# A minibinder against a DUF6668 family protein

The surface covered by this binder combined a loop, a short stretch of strand and arginine-bearing helices, offering exposed backbone, nonpolar patches and positive charge. It belonged to a DUF6668 family protein from Nocardiopsaceae, and the sequence used may be just one domain.

Target: MSETNPLLEGAPRAPRPPAAPTLLSAPQGPDRPQPHVPVPAGPRIHRRTVNWTVPLWWMGVHGGAGESTLAELSRYGYGAGHAWPVTPTPPTVVLVARTHYYGLMRARHAATEWARGDIAADLLGLVLIADAPGALPRPLRDLARLVSGGVPRTWRIPWVPQWRLQTPTLATAPRAIHRLFAETVPSAAPPTP

Starting binder: MDFERMSLEELRAYMMQQYGTTYEDPFVQEVAAEIRRSRGLSLEETVDRVADLIESDPDLRDFILNIGIMDRDDLREFVAFLQALVRRVDAER

Computed backbone of the complex, before any changes:
């Protein structure tokens, strides 16, 4: 299944051929808040009232997460900074974090707030952007797996060293970014200029 | 992308740009070894073997996810790329 979550606010789809398998059966977590989720440790994430509707919010869970870059490059999404947007109807949100310890713990906290029903948001999933080249150390790998199991979908973006040296562009984006945008764009892509 | 037309330097740069890793990474070397064992097979057969390898090893699976490979289309591109890189490295030794 090319992964549009069928429980997102879009209408259920007419019968379709099965999508090609995802990577190897990539893990997906719950698509809605779950009962009996414990209160997260640490302070509540700030809520920010927003009086306008956008197709998607990229919400960073910590400083330097990358949500503003995703907002600039995606053309359809907006940066929420580090706060849950509160809008008259539930906003569509994707969480963004780096794969260092603090980032994964912040992602876990945000996912837990959502899973408890503490915020009225339509969470599509979580973007994990690699913080360093190579494999994650085992403790971070375990934590990333834990957090990923608590959200509807996780996208993994490899380390992008060029973006440390130059302004990010779609031309320098890895395929993982293009895939992320293809899977999070609202049901119709914007016209190309 | 025609990886067979790229220089070794370009292939190495592509790997860092697209996957954030290097040919020398031990997990990349595990996949490269499977690619070498799969010489003579079609790309799809090689991808099947690499997918089986990945699913049998949770550590490799997490590495593959961390470099942004999340579905079979991603994996096919990675395998095609790594085949070209393996061939080029082996030819230059």
């Amino acid at each position: 299944m090319s992964e549009t979550n069928p429980l997102l606010e879009g209408a259920p789809r007419a019968p379709r051929p099965p999508a090609a398998p995802t990577l190897l059966s990539a893990p997906q977590g719950p698509d809605r808040p779950q009962p009996h989720v414990p209160v997260p440790a640490g302070p509540r994430i700030h809520r920010r009232t927003v009086n306008w509707t956008v197709p998607l919010w990229w919400m960073g869970v910590h400083g330097g997460a990358g949500e503003s870059t995703l907002a600039e490059l995606s053309r359809y999404g907006y940066g929420a900074g580090h706060a849950w947007p509160v809008t008259p109807t539930p906003p569509t949100v994707v969480l963004v974090a780096r794969t260092h310890y603090y980032g994964l713990m912040r992602a876990r906290h945000a996912a837990t707030e959502w899973a408890r029903g503490d915020i009225a948001a339509d969470l599509l999933g979580l973007v994990l952007i690699a913080d360093a080249p190579g494999a994650l150390p085992r403790p971070l790998r375990d934590l990333a797996r834990l957090v990923s199991g608590g959200v509807p979908r996780t996208w993994r973006i490899p380390w992008v060293p060029q973006w440390r040296l130059q302004t990010p562009t779609l031309a320098t984006a890895p395929r993982a970014i293009h895939r992320l945008f293809a899977e999070t764009v609202p049901s119709a892509a914007p016209p190309t200029p | 992308m025609d990886f067979e037309r790229m220089s070794l330097e370009e292939l190495r740069a592509y790997m860092m740009q697209q996957y954030g890793t290097t040919y020398e990474d031990p997990f990349v070397q595990e996949v490269a070894a499977e690619i070498r064992r799969s010489r003579g097979l079609s790309l799809e057969e090689t991808v099947d073997r690499v997918a089986d390898l990945i699913e049998s090893d949770p550590d490799l699976r997490d590495f593959i996810l961390n470099i942004g490979i999340m579905d079979r289309d991603d994996l096919r591109e990675f395998v095609a790329f790594l085949q070209a890189l393996v061939r080029r490295v082996d030819a230059e030794r």

All structures and binding outcomes here were computed rather than measured. The binder had 93 residues, so higher residue numbers always belong to the target; lower ones are the binder's unless stated otherwise. Each round edited the best design so far, called the parent sequence, and was compared with it.

## The loop after helix 4 and the end of helix 1

Round 1 evaluated M to V at position 70, in the loop after helix 4. This binder was predicted to bind more weakly than the parent sequence. Methionine had lain against W155, R156 and R179, whereas valine reached only R179. The short, branched side chain probably could not span the gap to the target's strand, and M70 stayed.

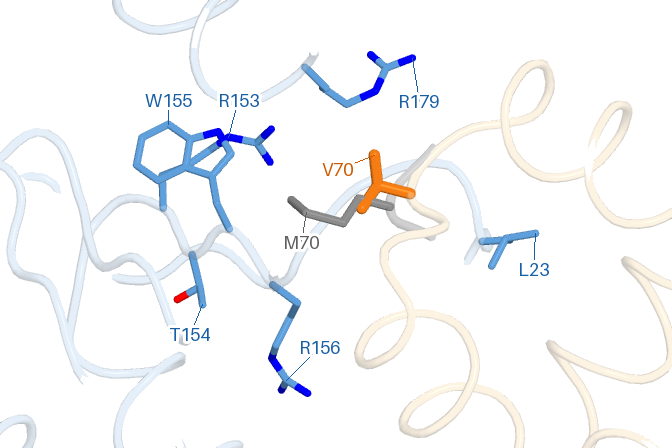
M to V at position 70 near target W155, R156 and R179, with the old side chain gray, the new one orange and target residues blue. In every panel, a dashed line is a polar contact in that particular model; some don't hold up in repeat predictions, and the text doesn't count them.

My read on round 2, Q to S at position 18 in helix 1, was a probable loss in predicted affinity. Glutamine had rested on P174 and hydrogen-bonded to the backbone of R175. Serine only grazed P158 and P174, apparently too short to make that bond, so Q18 was kept.

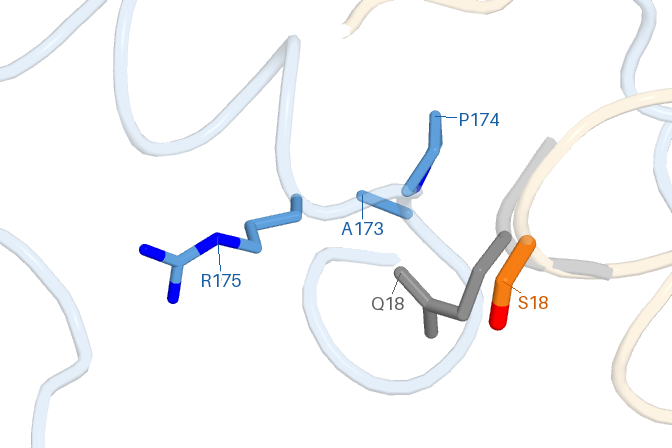
Q to S at position 18, with target A173, P174 and R175.

## Helix 4 and its neighbors

With N to S at position 66 in round 3, predicted binding improved. Asparagine, in helix 4, had touched L136 and hydrogen-bonded to R156 and the G134 backbone; serine merely brushed R156, I157 and P158. Elsewhere M16 traded W159 for P133, D62 stopped packing against R141, and F63 left G134. These mostly lost contacts did not explain the gain, though a smaller residue may have eased crowding. S66 entered the parent sequence.

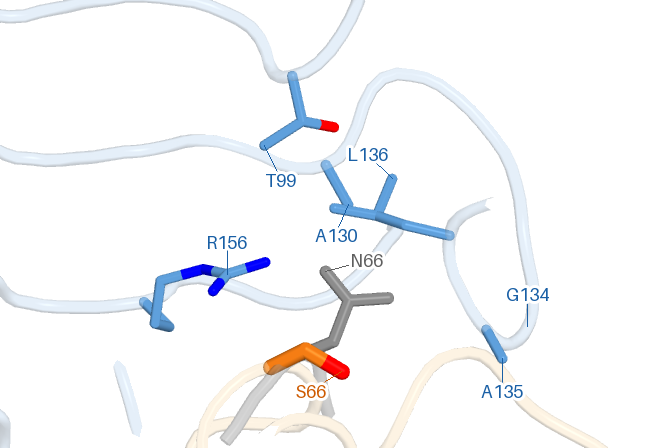
N to S at position 66, with target G134, A135, L136 and R156.

The round 4 binder carried Q to T at position 17 and G to M at position 68, and it fell far short of the parent sequence in predicted binding. Q17, in helix 1, had lightly touched Q162, T172 and P174, while the loop residue G68 lay close to R156, P158 and A176. The variant could not be placed reliably on the target. Methionine may not have fitted where glycine sat, but the edits could not be separated, and both were dropped.

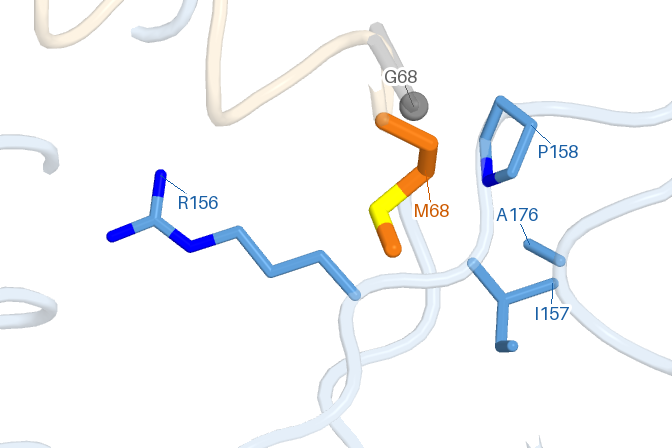
G to M at position 68, with target R156, I157, P158 and A176.

Predicted binding under round 5's edit, Q to M at position 17, was impaired. Methionine settled against Q162, which glutamine had only skimmed, while M16 lost P133. Glutamine's amide had hydrogen-bonded to the T172 backbone in the starting design and may have suited this spot better, though that bond was absent in the parent sequence. Q17 stayed.

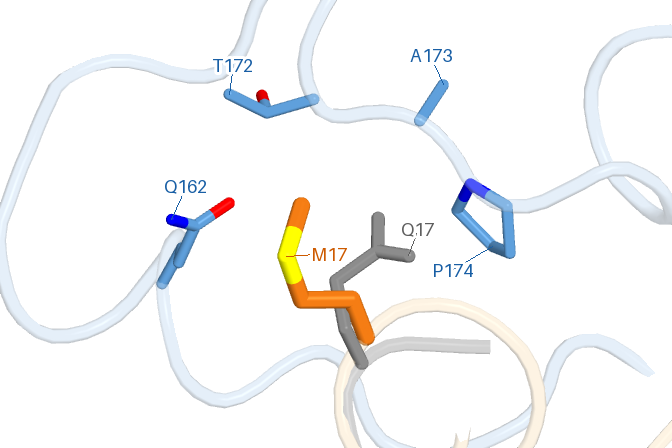
Q to M at position 17, with target Q162, T172 and P174.

Round 6 evaluated L to E at position 65, G to W at position 68 and I to V at position 69. This binder was predicted to bind far more weakly, with no dependable docked arrangement. The original residues had made only glancing contacts: L65 with target A26, P27 and R156, G68 with R156, P158 and A176, and I69 with target L24. Bulk at position 68 was again a suspect, but so was a charge replacing leucine. None was retained.

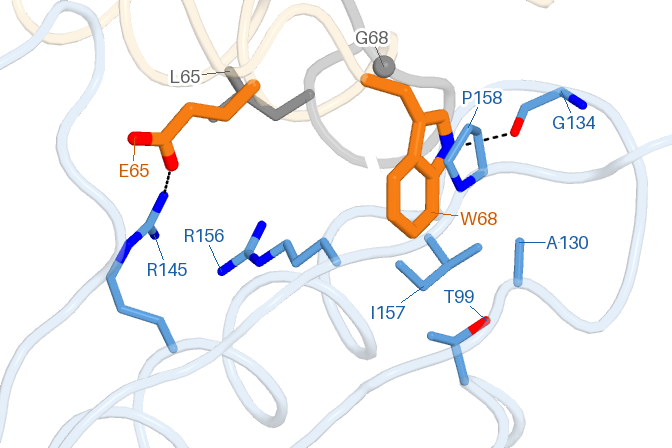
G to W at position 68 and L to E at position 65, with target R145, R156, I157 and P158.

Round 7 paired R to G at position 61 with D to E at position 62, both in helix 4, and my read was no real difference in predicted affinity. Glycine gave up arginine's hydrogen bond to the backbone of target S25. The longer glutamate exchanged a salt bridge with R145 for one with R156 and leaned on L136 and R141. Nearby, F63 and M70 gained packing, while M16, G20 and A51 lost contacts. The trades may have cancelled, and the parent sequence stood.

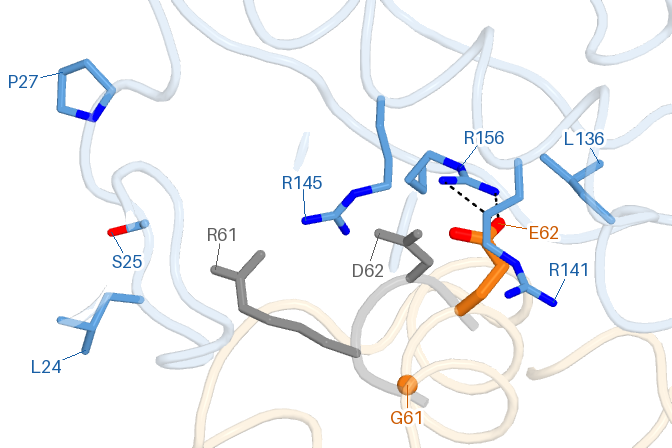
D to E at position 62 and R to G at position 61, with target S25, L136, R141, R145 and R156.

## Facing the target's arginines

With F to Y at position 27 and E to A at position 77 in round 8, modelled binding improved. In helix 2, tyrosine kept the ring's contact with A135 and added a hydrogen bond to R141. In helix 5, alanine sat against R175, which glutamate had hardly reached. Either edit could have been responsible, and both were carried forward.

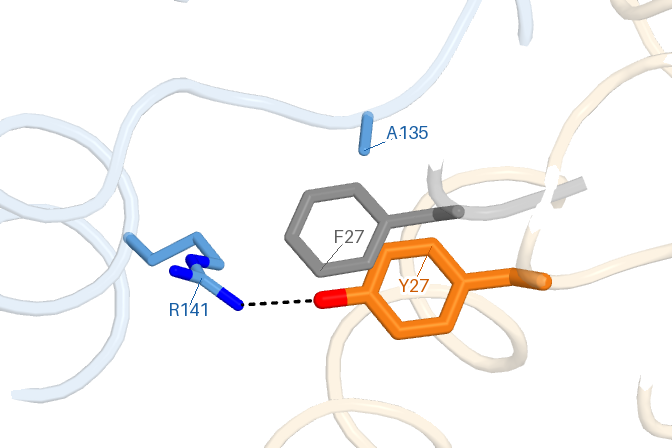
F to Y at position 27, with target A135 and R141.

The round 9 binder, carrying D to E at positions 62 and 73, underperformed the parent sequence in predicted binding. E62 touched R141 and R145 but lacked aspartate's salt bridge to R145. In helix 5, E73 formed a salt bridge with R175, which D73 had only grazed, while R61 lost its bond to target S25. The new ion pair seemingly did not offset the rest, and both aspartates stayed.

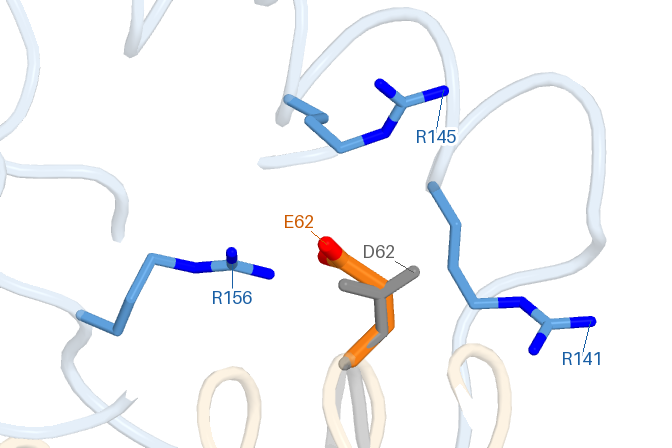
D to E at position 62, with target R141, R145 and R156.

Round 10 combined R to G at position 61, I to M at position 67 and D to L at position 74, and predicted binding was improved. G61 again gave up the bond to target S25, and M67, like isoleucine, just brushed P158. In helix 5, leucine replaced salt bridges to R175 and R179 with packing against those residues, plausibly using the nonpolar stems of their side chains. M70 also reached A176, although D71 came near the like-charged E183. No single edit could be credited, and all three joined the parent sequence.

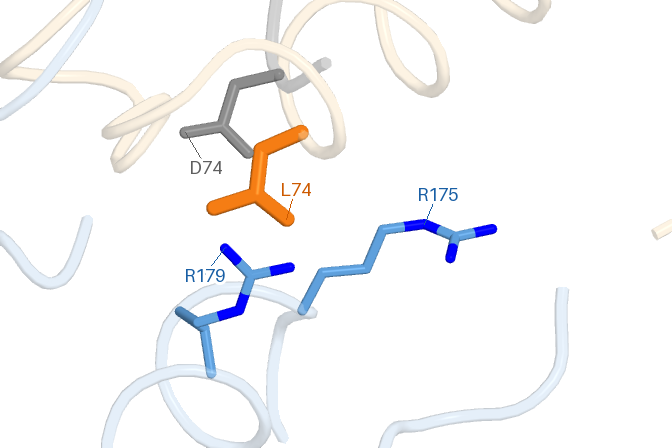
D to L at position 74, with target R175 and R179.

## The target's G134 loop and helix 1

Round 11 evaluated F to Y at position 63, in helix 4. This binder was expected to bind more weakly. Both rings lay on G134 and A135, but in the variant Y27 lost its contact with A135. The added hydroxyl may have disturbed the neighboring ring, and F63 remained.

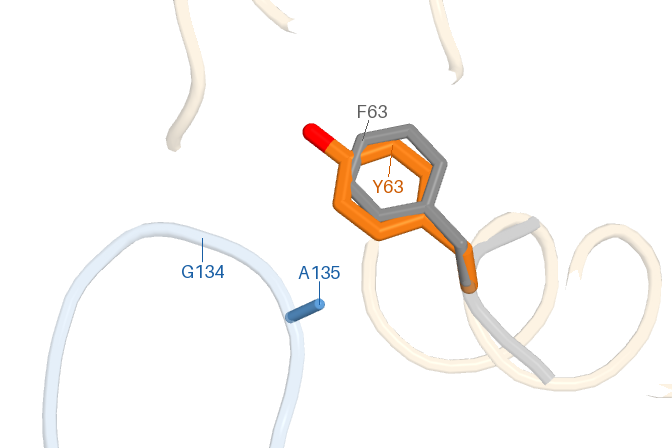
F to Y at position 63, with target G134 and A135.

My read on round 12, with Q to N at position 17, A to S at position 51 and E to P at position 55, was a large loss in predicted affinity. The shorter asparagine lacked the hydrogen bond Q17 now made to the T172 backbone. In helix 3, S51 met target L23 where alanine had skimmed target L24, and P55 lost glutamate's faint contact with target A20 and T22. The binder shifted, with Y27, F63 and M70 all losing contacts. Proline may have distorted the helix, but its effect was not isolated. All three edits were discarded.

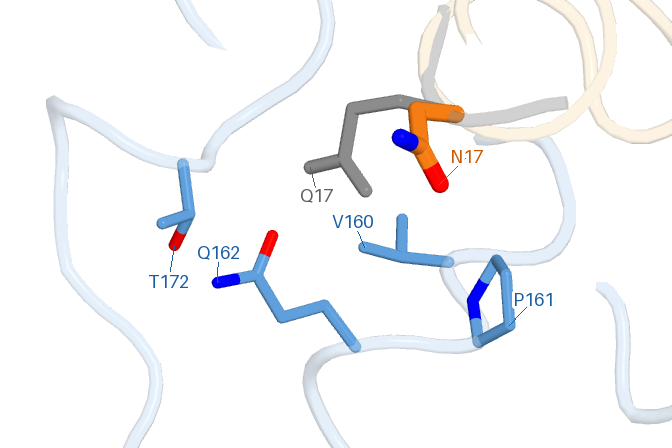
Q to N at position 17, with target P161, Q162 and T172.

## Helix 5 and the flanking loops

With A to D at position 77 in round 13, predicted binding held about steady. Aspartate kept the contact with R175 and added a salt bridge, while M16 regained W159 and D71 no longer lay close to E183. Perhaps the cost of shedding water offset the new ion pair. The parent sequence kept A77.

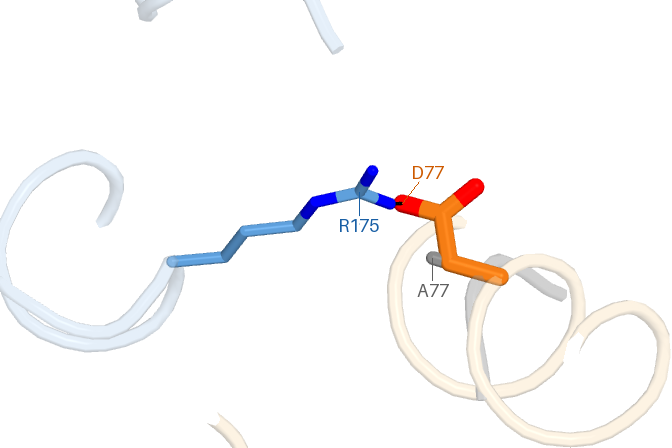
A to D at position 77, with target R175.

The round 14 binder carried M to R at position 16 and M to E at position 70, and it trailed the parent sequence by a wide margin in predicted binding. In helix 1, methionine had rested on P161, whereas arginine only skimmed W159 and P161. E70 gained a salt bridge to R153 and a hydrogen bond to the R156 backbone, but lost the packing across W155, R156, A176 and R179. As in round 1, that packing seemed valuable, though either edit could have contributed. Both methionines stayed.

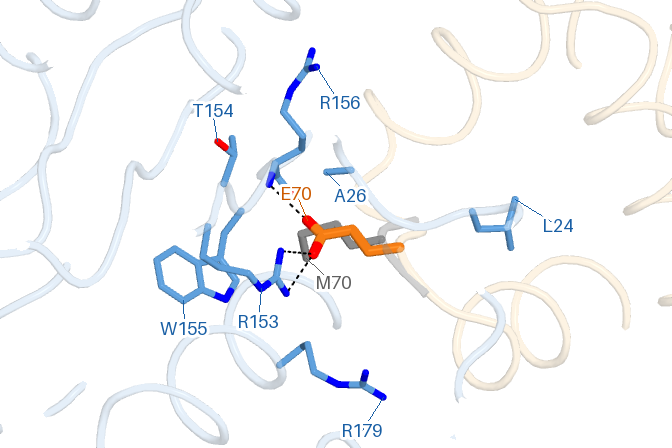
M to E at position 70, with target R153, W155, R156 and R179.

Predicted binding under round 15's edits, D to E at positions 25 and 73, was severely impaired. The loop residue E25 grazed A135 as well as G134, E73 kept aspartate's salt bridge to R179, and M70 lost R156. These modest changes did not explain so large a drop, and neither edit was kept.

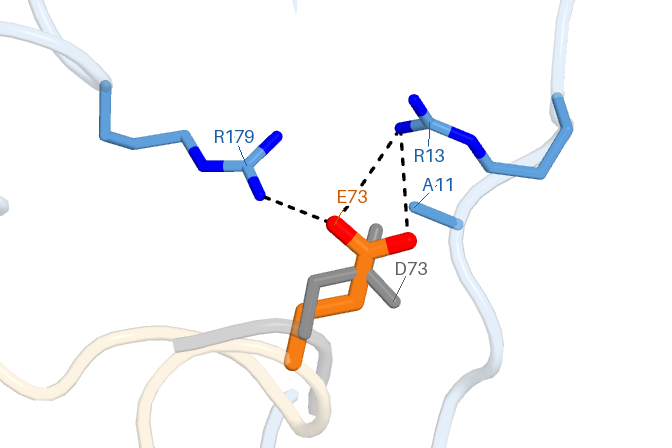
D to E at position 73, with target A11, R13 and R179.

## The whole interface

The best design came from round 10, with Y27, G61, S66, M67, L74 and A77 as its changes from the start. It was predicted to bind far better than the starting binder, and its interface was modelled with confidence.

Best binder: MDFERMSLEELRAYMMQQYGTTYEDPYVQEVAAEIRRSRGLSLEETVDRVADLIESDPDLGDFILSMGIMDRDLLRAFVAFLQALVRRVDAER

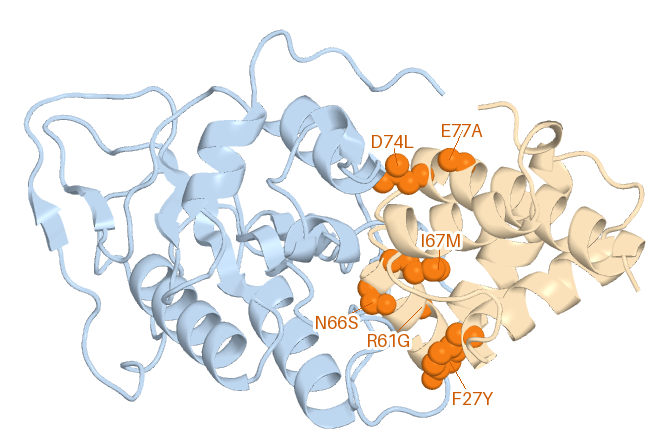
The final complex, with the target pale blue, the binder pale orange and side chains that differ from the start as orange spheres.

The predictions favored a long nonpolar side chain at position 70, spanning W155, R156, A176 and R179, and glutamines at 17 and 18 to reach the backbone of T172 and R175. They favored phenylalanine at 63 on the G134 loop and serine over asparagine at 66. In the best model, Y27 and G20 also held that loop, and M16 covered P161.

Around the arginines, the favored design mixed charge with packing. D59 and D62 engaged the R141 and R145 patch, D71 and D73 paired with R179, and L74 and A77 lay against R175. An extra salt bridge did not reliably improve predicted binding.

The predictions argued against valine at 70, serine at 18, methionine at 17 and tyrosine at 63. Bulk at 68, proline at 55, charges at 16, 65 or 70, and glutamate at 25 or 73 also looked risky, though these were only tested alongside other edits.